Q: A tryptophan sits in a loop of the target, a DUF2442 domain-containing protein from Bacteroidales. What do the predictions say about a minibinder placed against it?

Target: MALFLYITKTDYLGGLSVKLTFNDGVERTLDFSSFFKKNSHPQYNKYAAPALFKKFKIEGSNIVLGKNWDLMFPVEQLHTGVLL

Starting binder: SYKKIIVEMAKEYLGDNEDLVEELKEIVDGAKKISTPDKKRKINKFLKRFFEFLKEQEDDEEAVQFKLSQISQALSSLILNNEDALDFFELLQ

Co-folded model of the target and the binder:
């Protein structure tokens, strides 16, 4: 089995929701609202607004938010659906 | 081991970029000592700088994404296996 996971398809579903497909065929529909409810921080709280959240980028199969990558979700978290 | 993978990637991908090499060493050396929020900040900062360096060195966007993915996943694995992180710095010497 390959050591590395990759995102093969990304679908923004509106609000704070994204559907991801990975190279192993797994599909995840992730609602980031639960992350923001559990994790309040001045550096990234603004990304709980859909207008900013929808500007997320996929870089190296990580979700990154902000010009300075203020908030990043590693591909492993996206694959398990457990956002920390 | 992930320690060996990161060492080989550092030699291959970073070349003569001493600032990025030092930043990577600080993350690896401090993996057990750094609080989770500080660890995330340091990793994000390194990965963004590494991404910018890769774009300057690589014309092929697919290669940039692949190398970034390899380093980011290796760092995640190394930090989760904290015992291996202690030996990483010695291998770079």
């Amino acid at each position: 089995m390959a050591l590395f996971l990759y995102i093969t398809k990304t679908d923004y579903l509106g609000g704070l929701s994204v559907k991801l497909t990975f190279n192993d065929g797994v599909e995840r529909t992730l609602d980031f609202s639960s992350f923001f409810k559990k994790n309040s921080h001045p550096q990234y709280n603004k990304y709980a607004a859909p207008a900013l959240f929808k500007k997320f980028k996929i870089e190296g199969s990580n979700i990154v938010l902000g010009k300075n990558w203020d908030l990043m979700f590693p591909v492993e978290q996206l694959h398990t659906g457990v956002l920390l | 081991s992930y320690k060996k993978i990161i060492v080989e990637m550092a030699k291959e991908y970073l070349g003569d970029n001493e600032d990025l090499v030092e930043e990577l060493k600080e993350i690896v050396d401090g993996a057990k000592k750094i609080s989770t929020p500080d660890k995330k900040r340091k990793i994000n900062k390194f990965l963004k700088r590494f991404f910018e360096f890769l774009k300057e060195q690589e014309d092929d966007e697919e290669a940039v994404q692949f190398k970034l993915s390899q380093i980011s996943q290796a760092l995640s694995s190394l930090i989760l296996n904290n015992e291996d992180a202690l030996d990483f710095f010695e291998l770079l010497q």

A: Every structure and binding effect here is computed, not measured. The binder's third helix lies against that tryptophan, target Trp69, while its fourth runs past target Glu59 and Gly60. Each design mutates the parent sequence, the best binder so far.

Q: Claim: Leu68Lys with Ser69Ile improves on the parent sequence. Agree?

A: Disagree; predicted binding is far worse. These fourth-helix positions originally rest against target Gly60, with Leu68 also touching target Glu59. No reliable pose emerges, so contacts cannot identify the cause.

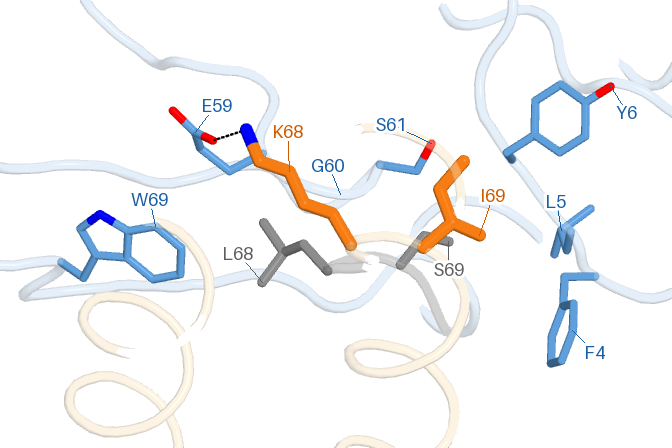
Leu68Lys and Ser69Ile near target Glu59 and Gly60, with old side chains gray, new ones orange and target residues blue. Each close-up shows one of several predicted models, with close polar atoms joined by dashes; the description keeps to bonds found in a majority of the models.

Q: Does Phe51Trp with Leu68Met reduce affinity?

A: Yes, predicted affinity falls. Binder Trp51 keeps the phenylalanine's contacts with target Glu59 and Trp69, but Met68 leaves target Glu59 and Gly60 for Trp69. The binder shifts, and its Asn44 and Gln65 lose their hydrogen bonds, perhaps because the new shapes fit poorly.

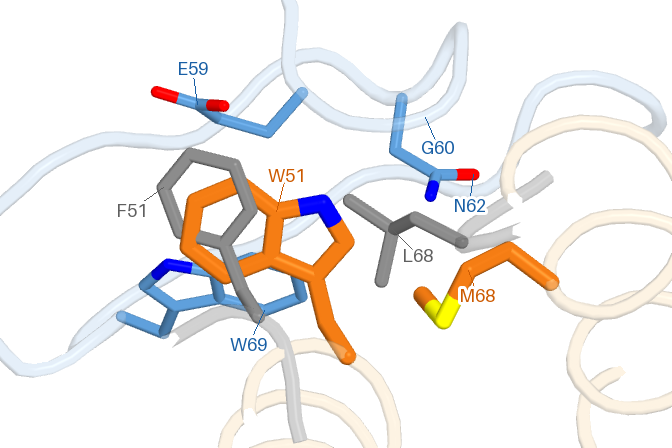
Phe51Trp and Leu68Met beside target Glu59, Gly60 and Trp69.

Q: Which binds more tightly, the parent sequence or Asn44Glu with Leu68Phe?

A: The parent sequence, as modelled. Binder position 44 trades a hydrogen bond to target Trp69's backbone for one to Met72's. Binder Phe68 moves onto target Asn62 and Trp69, the pose shifts, and binder Gln65 again loses its hydrogen bonds.

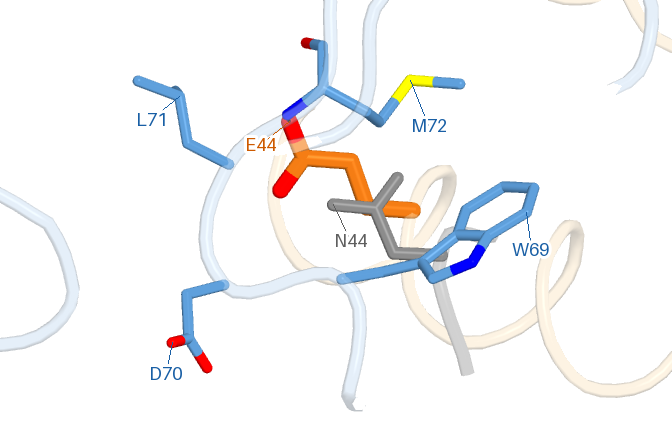
Asn44Glu near target Trp69 and Met72.

Q: Is the interaction likely to be reinforced by Tyr2His with Lys48Ile?

A: No, likely undermined. Binder position 2 makes no lasting target contact either way. Ile48, like the lysine, touches target Asn68 and Trp69, but binder Leu47 loses target Met72 and Phe51 loses target Trp69. A branched side chain may disturb its neighbors' packing.

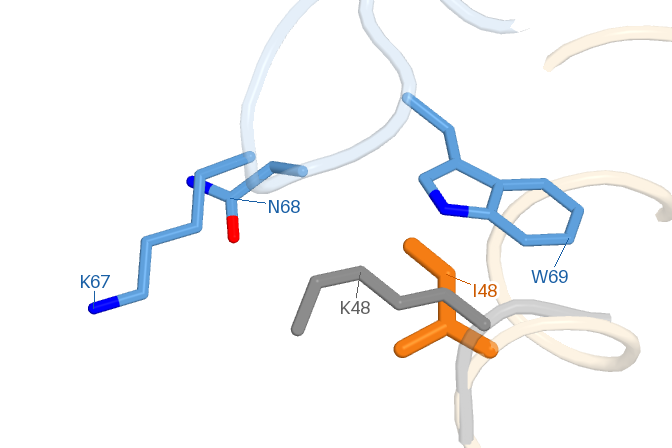
Lys48Ile beside target Asn68 and Trp69.

Q: Claim: Met9Gln with Leu47Phe makes a better binder. Agree?

A: Disagree; it is predicted to be about equal. Binder position 9 stays off the interface, and Phe47 covers target Trp69 and Met72 as leucine does. Hydrogen bonds come and go elsewhere, and the parent sequence stays.

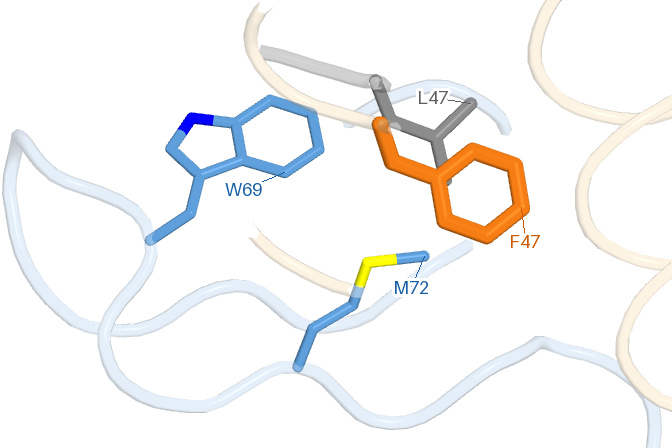
Leu47Phe against target Trp69 and Met72.

Q: Does Tyr2Val with Ser72Gln lower affinity?

A: Yes, in the prediction. Binder position 2 remains out of contact. Gln72 preserves the serine's hydrogen bond to target Asn62, but its length may force the accompanying shift, which separates binder Gln65 and Leu68 from target Glu59.

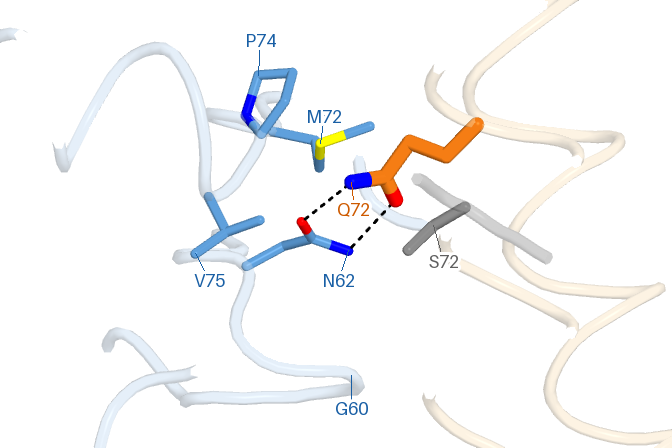
Ser72Gln beside target Asn62.

Q: Compare Phe51Tyr plus Leu68Ile with the parent sequence: which binds more tightly?

A: The parent sequence, by a wide predicted margin. Both original side chains lean on target Glu59. The mutant has no dependable pose to explain the loss.

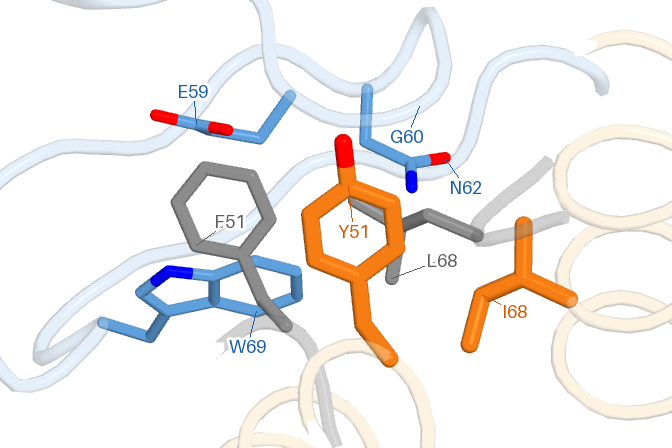
Phe51Tyr and Leu68Ile near target Glu59, Gly60 and Trp69.

Q: Is Leu47Phe with Phe66Leu likely to strengthen the interaction?

A: No, it is likely left as is. Binder Phe47 again retains target Trp69 and Met72, suggesting either hydrophobic residue serves. Binder Leu66 gains a contact with target Tyr6, to no clear benefit. Neither mutation is kept.

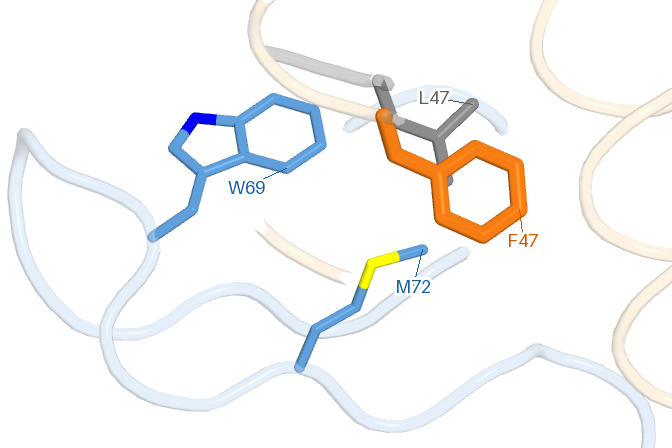
Leu47Phe next to target Trp69 and Met72.

Q: Claim: Phe51Leu with Gln73Asn beats the parent sequence. Agree?

A: Disagree; computed binding is similar. Binder Leu51 keeps target Glu59 but loses Trp69. The shorter Asn73 gives up a hydrogen bond to target Leu5's backbone and only grazes Val75 and Glu76. A new bond from binder Ser77 to target Glu76 may compensate. The parent sequence stands.

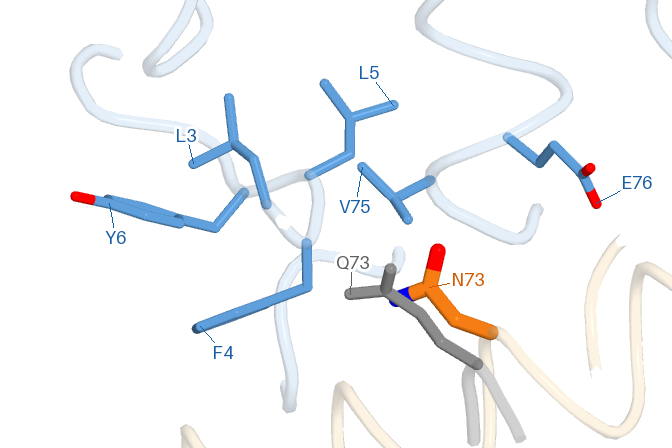
Gln73Asn near target Leu5, Val75 and Glu76.

Q: Does Pro37Phe with Ser69Ile reduce affinity?

A: No, it raises predicted affinity, and this becomes the parent sequence. Where proline makes no stable contact, binder Phe37 meets target His41, Gln43 and Tyr44. Binder Ile69 reaches beyond target Gly60 to the rings of Phe4 and Tyr6. Both plausibly bury more nonpolar surface. Ser69Ile's presence here also points to Leu68Lys as the first design's problem.

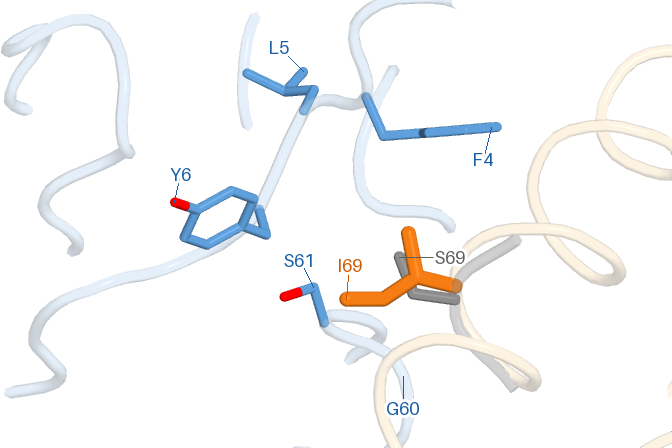
Ser69Ile beside target Phe4, Tyr6 and Gly60.

Q: Which binds more tightly, Gln70Ile with Ser76Thr or the updated parent sequence?

A: The mutant is predicted to, and both mutations carry forward. Binder Ile70 offers target Phe4 a greasier partner than glutamine. While the serine only brushes target Glu76, Thr76 hydrogen-bonds to it and packs against target Pro74. Either mutation could drive the gain.

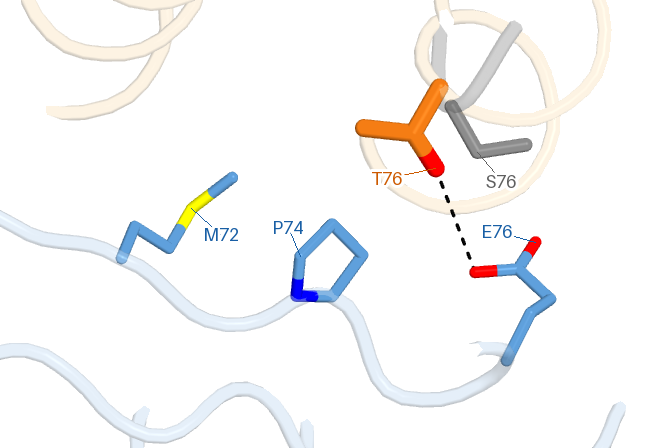
Ser76Thr beside target Pro74 and Glu76.

Q: Is Phe51Tyr with Thr76Leu likely to reinforce binding?

A: No, likely to weaken it. Binder Tyr51 keeps its packing and adds a hydrogen bond to target Glu59. Leu76 contacts target Met72 and Pro74 but cannot hydrogen-bond to Glu76. That loss or the extra bulk may outweigh the additions.

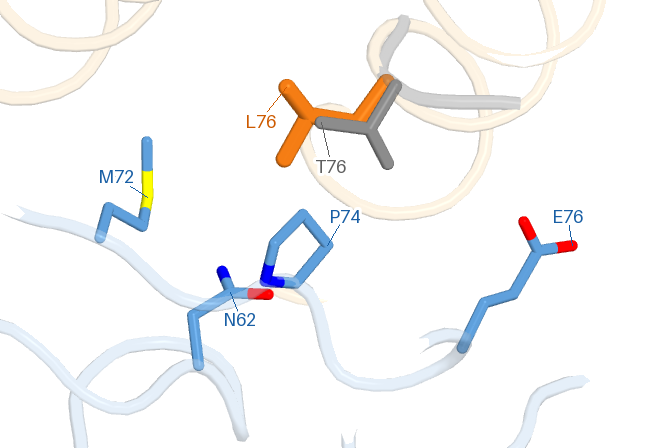
Thr76Leu near target Met72, Pro74 and Glu76.

Q: Claim: Leu68Ile with Ser72Ile binds better. Agree?

A: Disagree; it is modelled as much worse. Binder Ile68 loses target Glu59 and scarcely reaches Gly60, while Ile72 has no hydroxyl to bond with target Asn62. Binder Gln65 also loses target Glu59. Branching close to the backbone may keep this helix from seating.

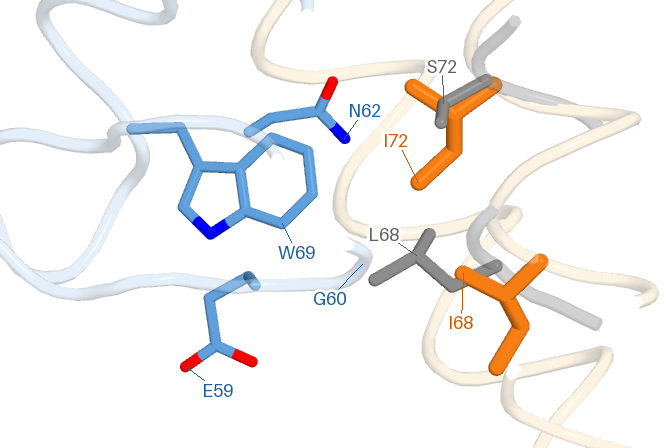
Leu68Ile and Ser72Ile near target Glu59, Gly60 and Asn62.

Q: Does Lys48Ile with Ile69Leu cost affinity?

A: Yes, it is expected to. In this parent sequence, binder Lys48 hydrogen-bonds to target Lys67's backbone, which isoleucine's side chain cannot do. Binder Leu69 swaps target Phe4 for Tyr6. As in the earlier Lys48Ile design, binder Leu47 loses target Met72.

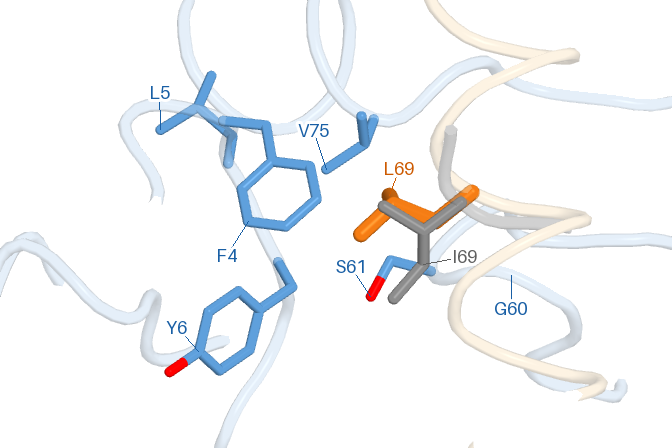
Ile69Leu near target Phe4, Tyr6 and Gly60.

Q: Which holds the target more tightly, Leu68Thr with Leu80Val or the parent sequence?

A: The parent sequence, by far, in the prediction. Binder position 80 goes from skimming target Pro74 to touching Leu84. The smaller Thr68 keeps target Gly60 but loses Glu59, and binder Gln65's hydrogen bonds vanish, suggesting they depend on leucine's fit.

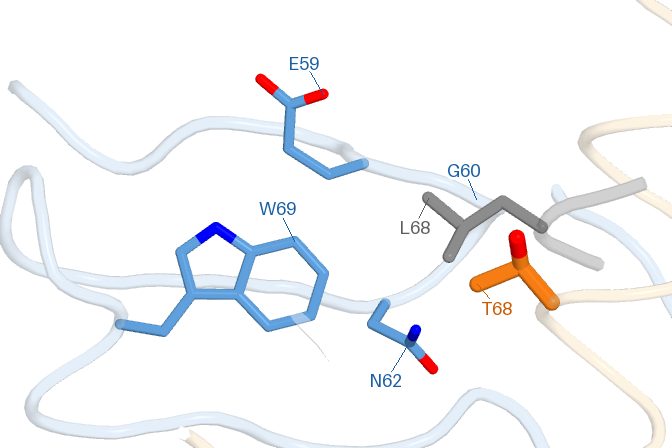
Leu68Thr beside target Glu59 and Gly60.

Q: Is Lys45Arg with Phe88Lys likely to reinforce the interaction?

A: Yes, likely reinforced, so both are kept. Neither new side chain steadily touches the target, and position 88, in the binder's fifth helix, gives up target Phe4. Binder Asn81 gains a hydrogen bond to target Glu76 as Thr76 loses one, and Ile69 regains target Tyr6. These contacts do not clearly explain the improvement.

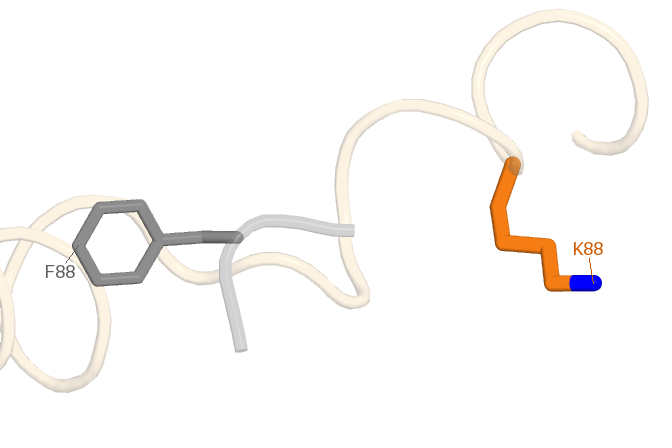
Phe88Lys, with the old binder laid onto the new pose and no target residue close enough to draw.

Q: Which design is best overall?

A: That last one, predicted to bind far better than the start. It carries Pro37Phe, Lys45Arg, Ser69Ile, Gln70Ile, Ser76Thr and Phe88Lys.

Final binder: SYKKIIVEMAKEYLGDNEDLVEELKEIVDGAKKISTFDKKRKINRFLKRFFEFLKEQEDDEEAVQFKLIIISQALTSLILNNEDALDKFELLQ

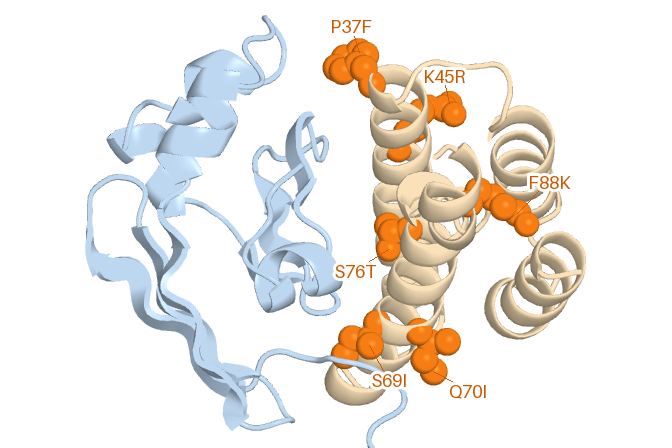
The final complex, with the target pale blue, the binder pale orange and side chains that differ from the start as orange spheres.

Q: What does this target want from a binder?

A: The predictions favor nonpolar packing framed by hydrogen bonds, though paired mutations leave individual credit uncertain. Around target Trp69, they favor binder Asn44, leucine or phenylalanine at 47, Lys48, and Phe51, where leucine seems tolerated. Binder Leu68 fits against target Glu59 and Gly60, alongside hydrogen-bonding Gln65, and small, polar Ser72 suits target Asn62.

At the edges, they favor an aromatic at binder 37 against target His41 and Tyr44, isoleucines at binder 69 and 70 against target Tyr6 and Phe4, and threonine at binder 76 against target Pro74, with polar neighbors to meet target Glu76.

They disfavor isoleucine at binder 48, larger residues at 72 and, above all, replacing Leu68: every design that does so is predicted to bind worse.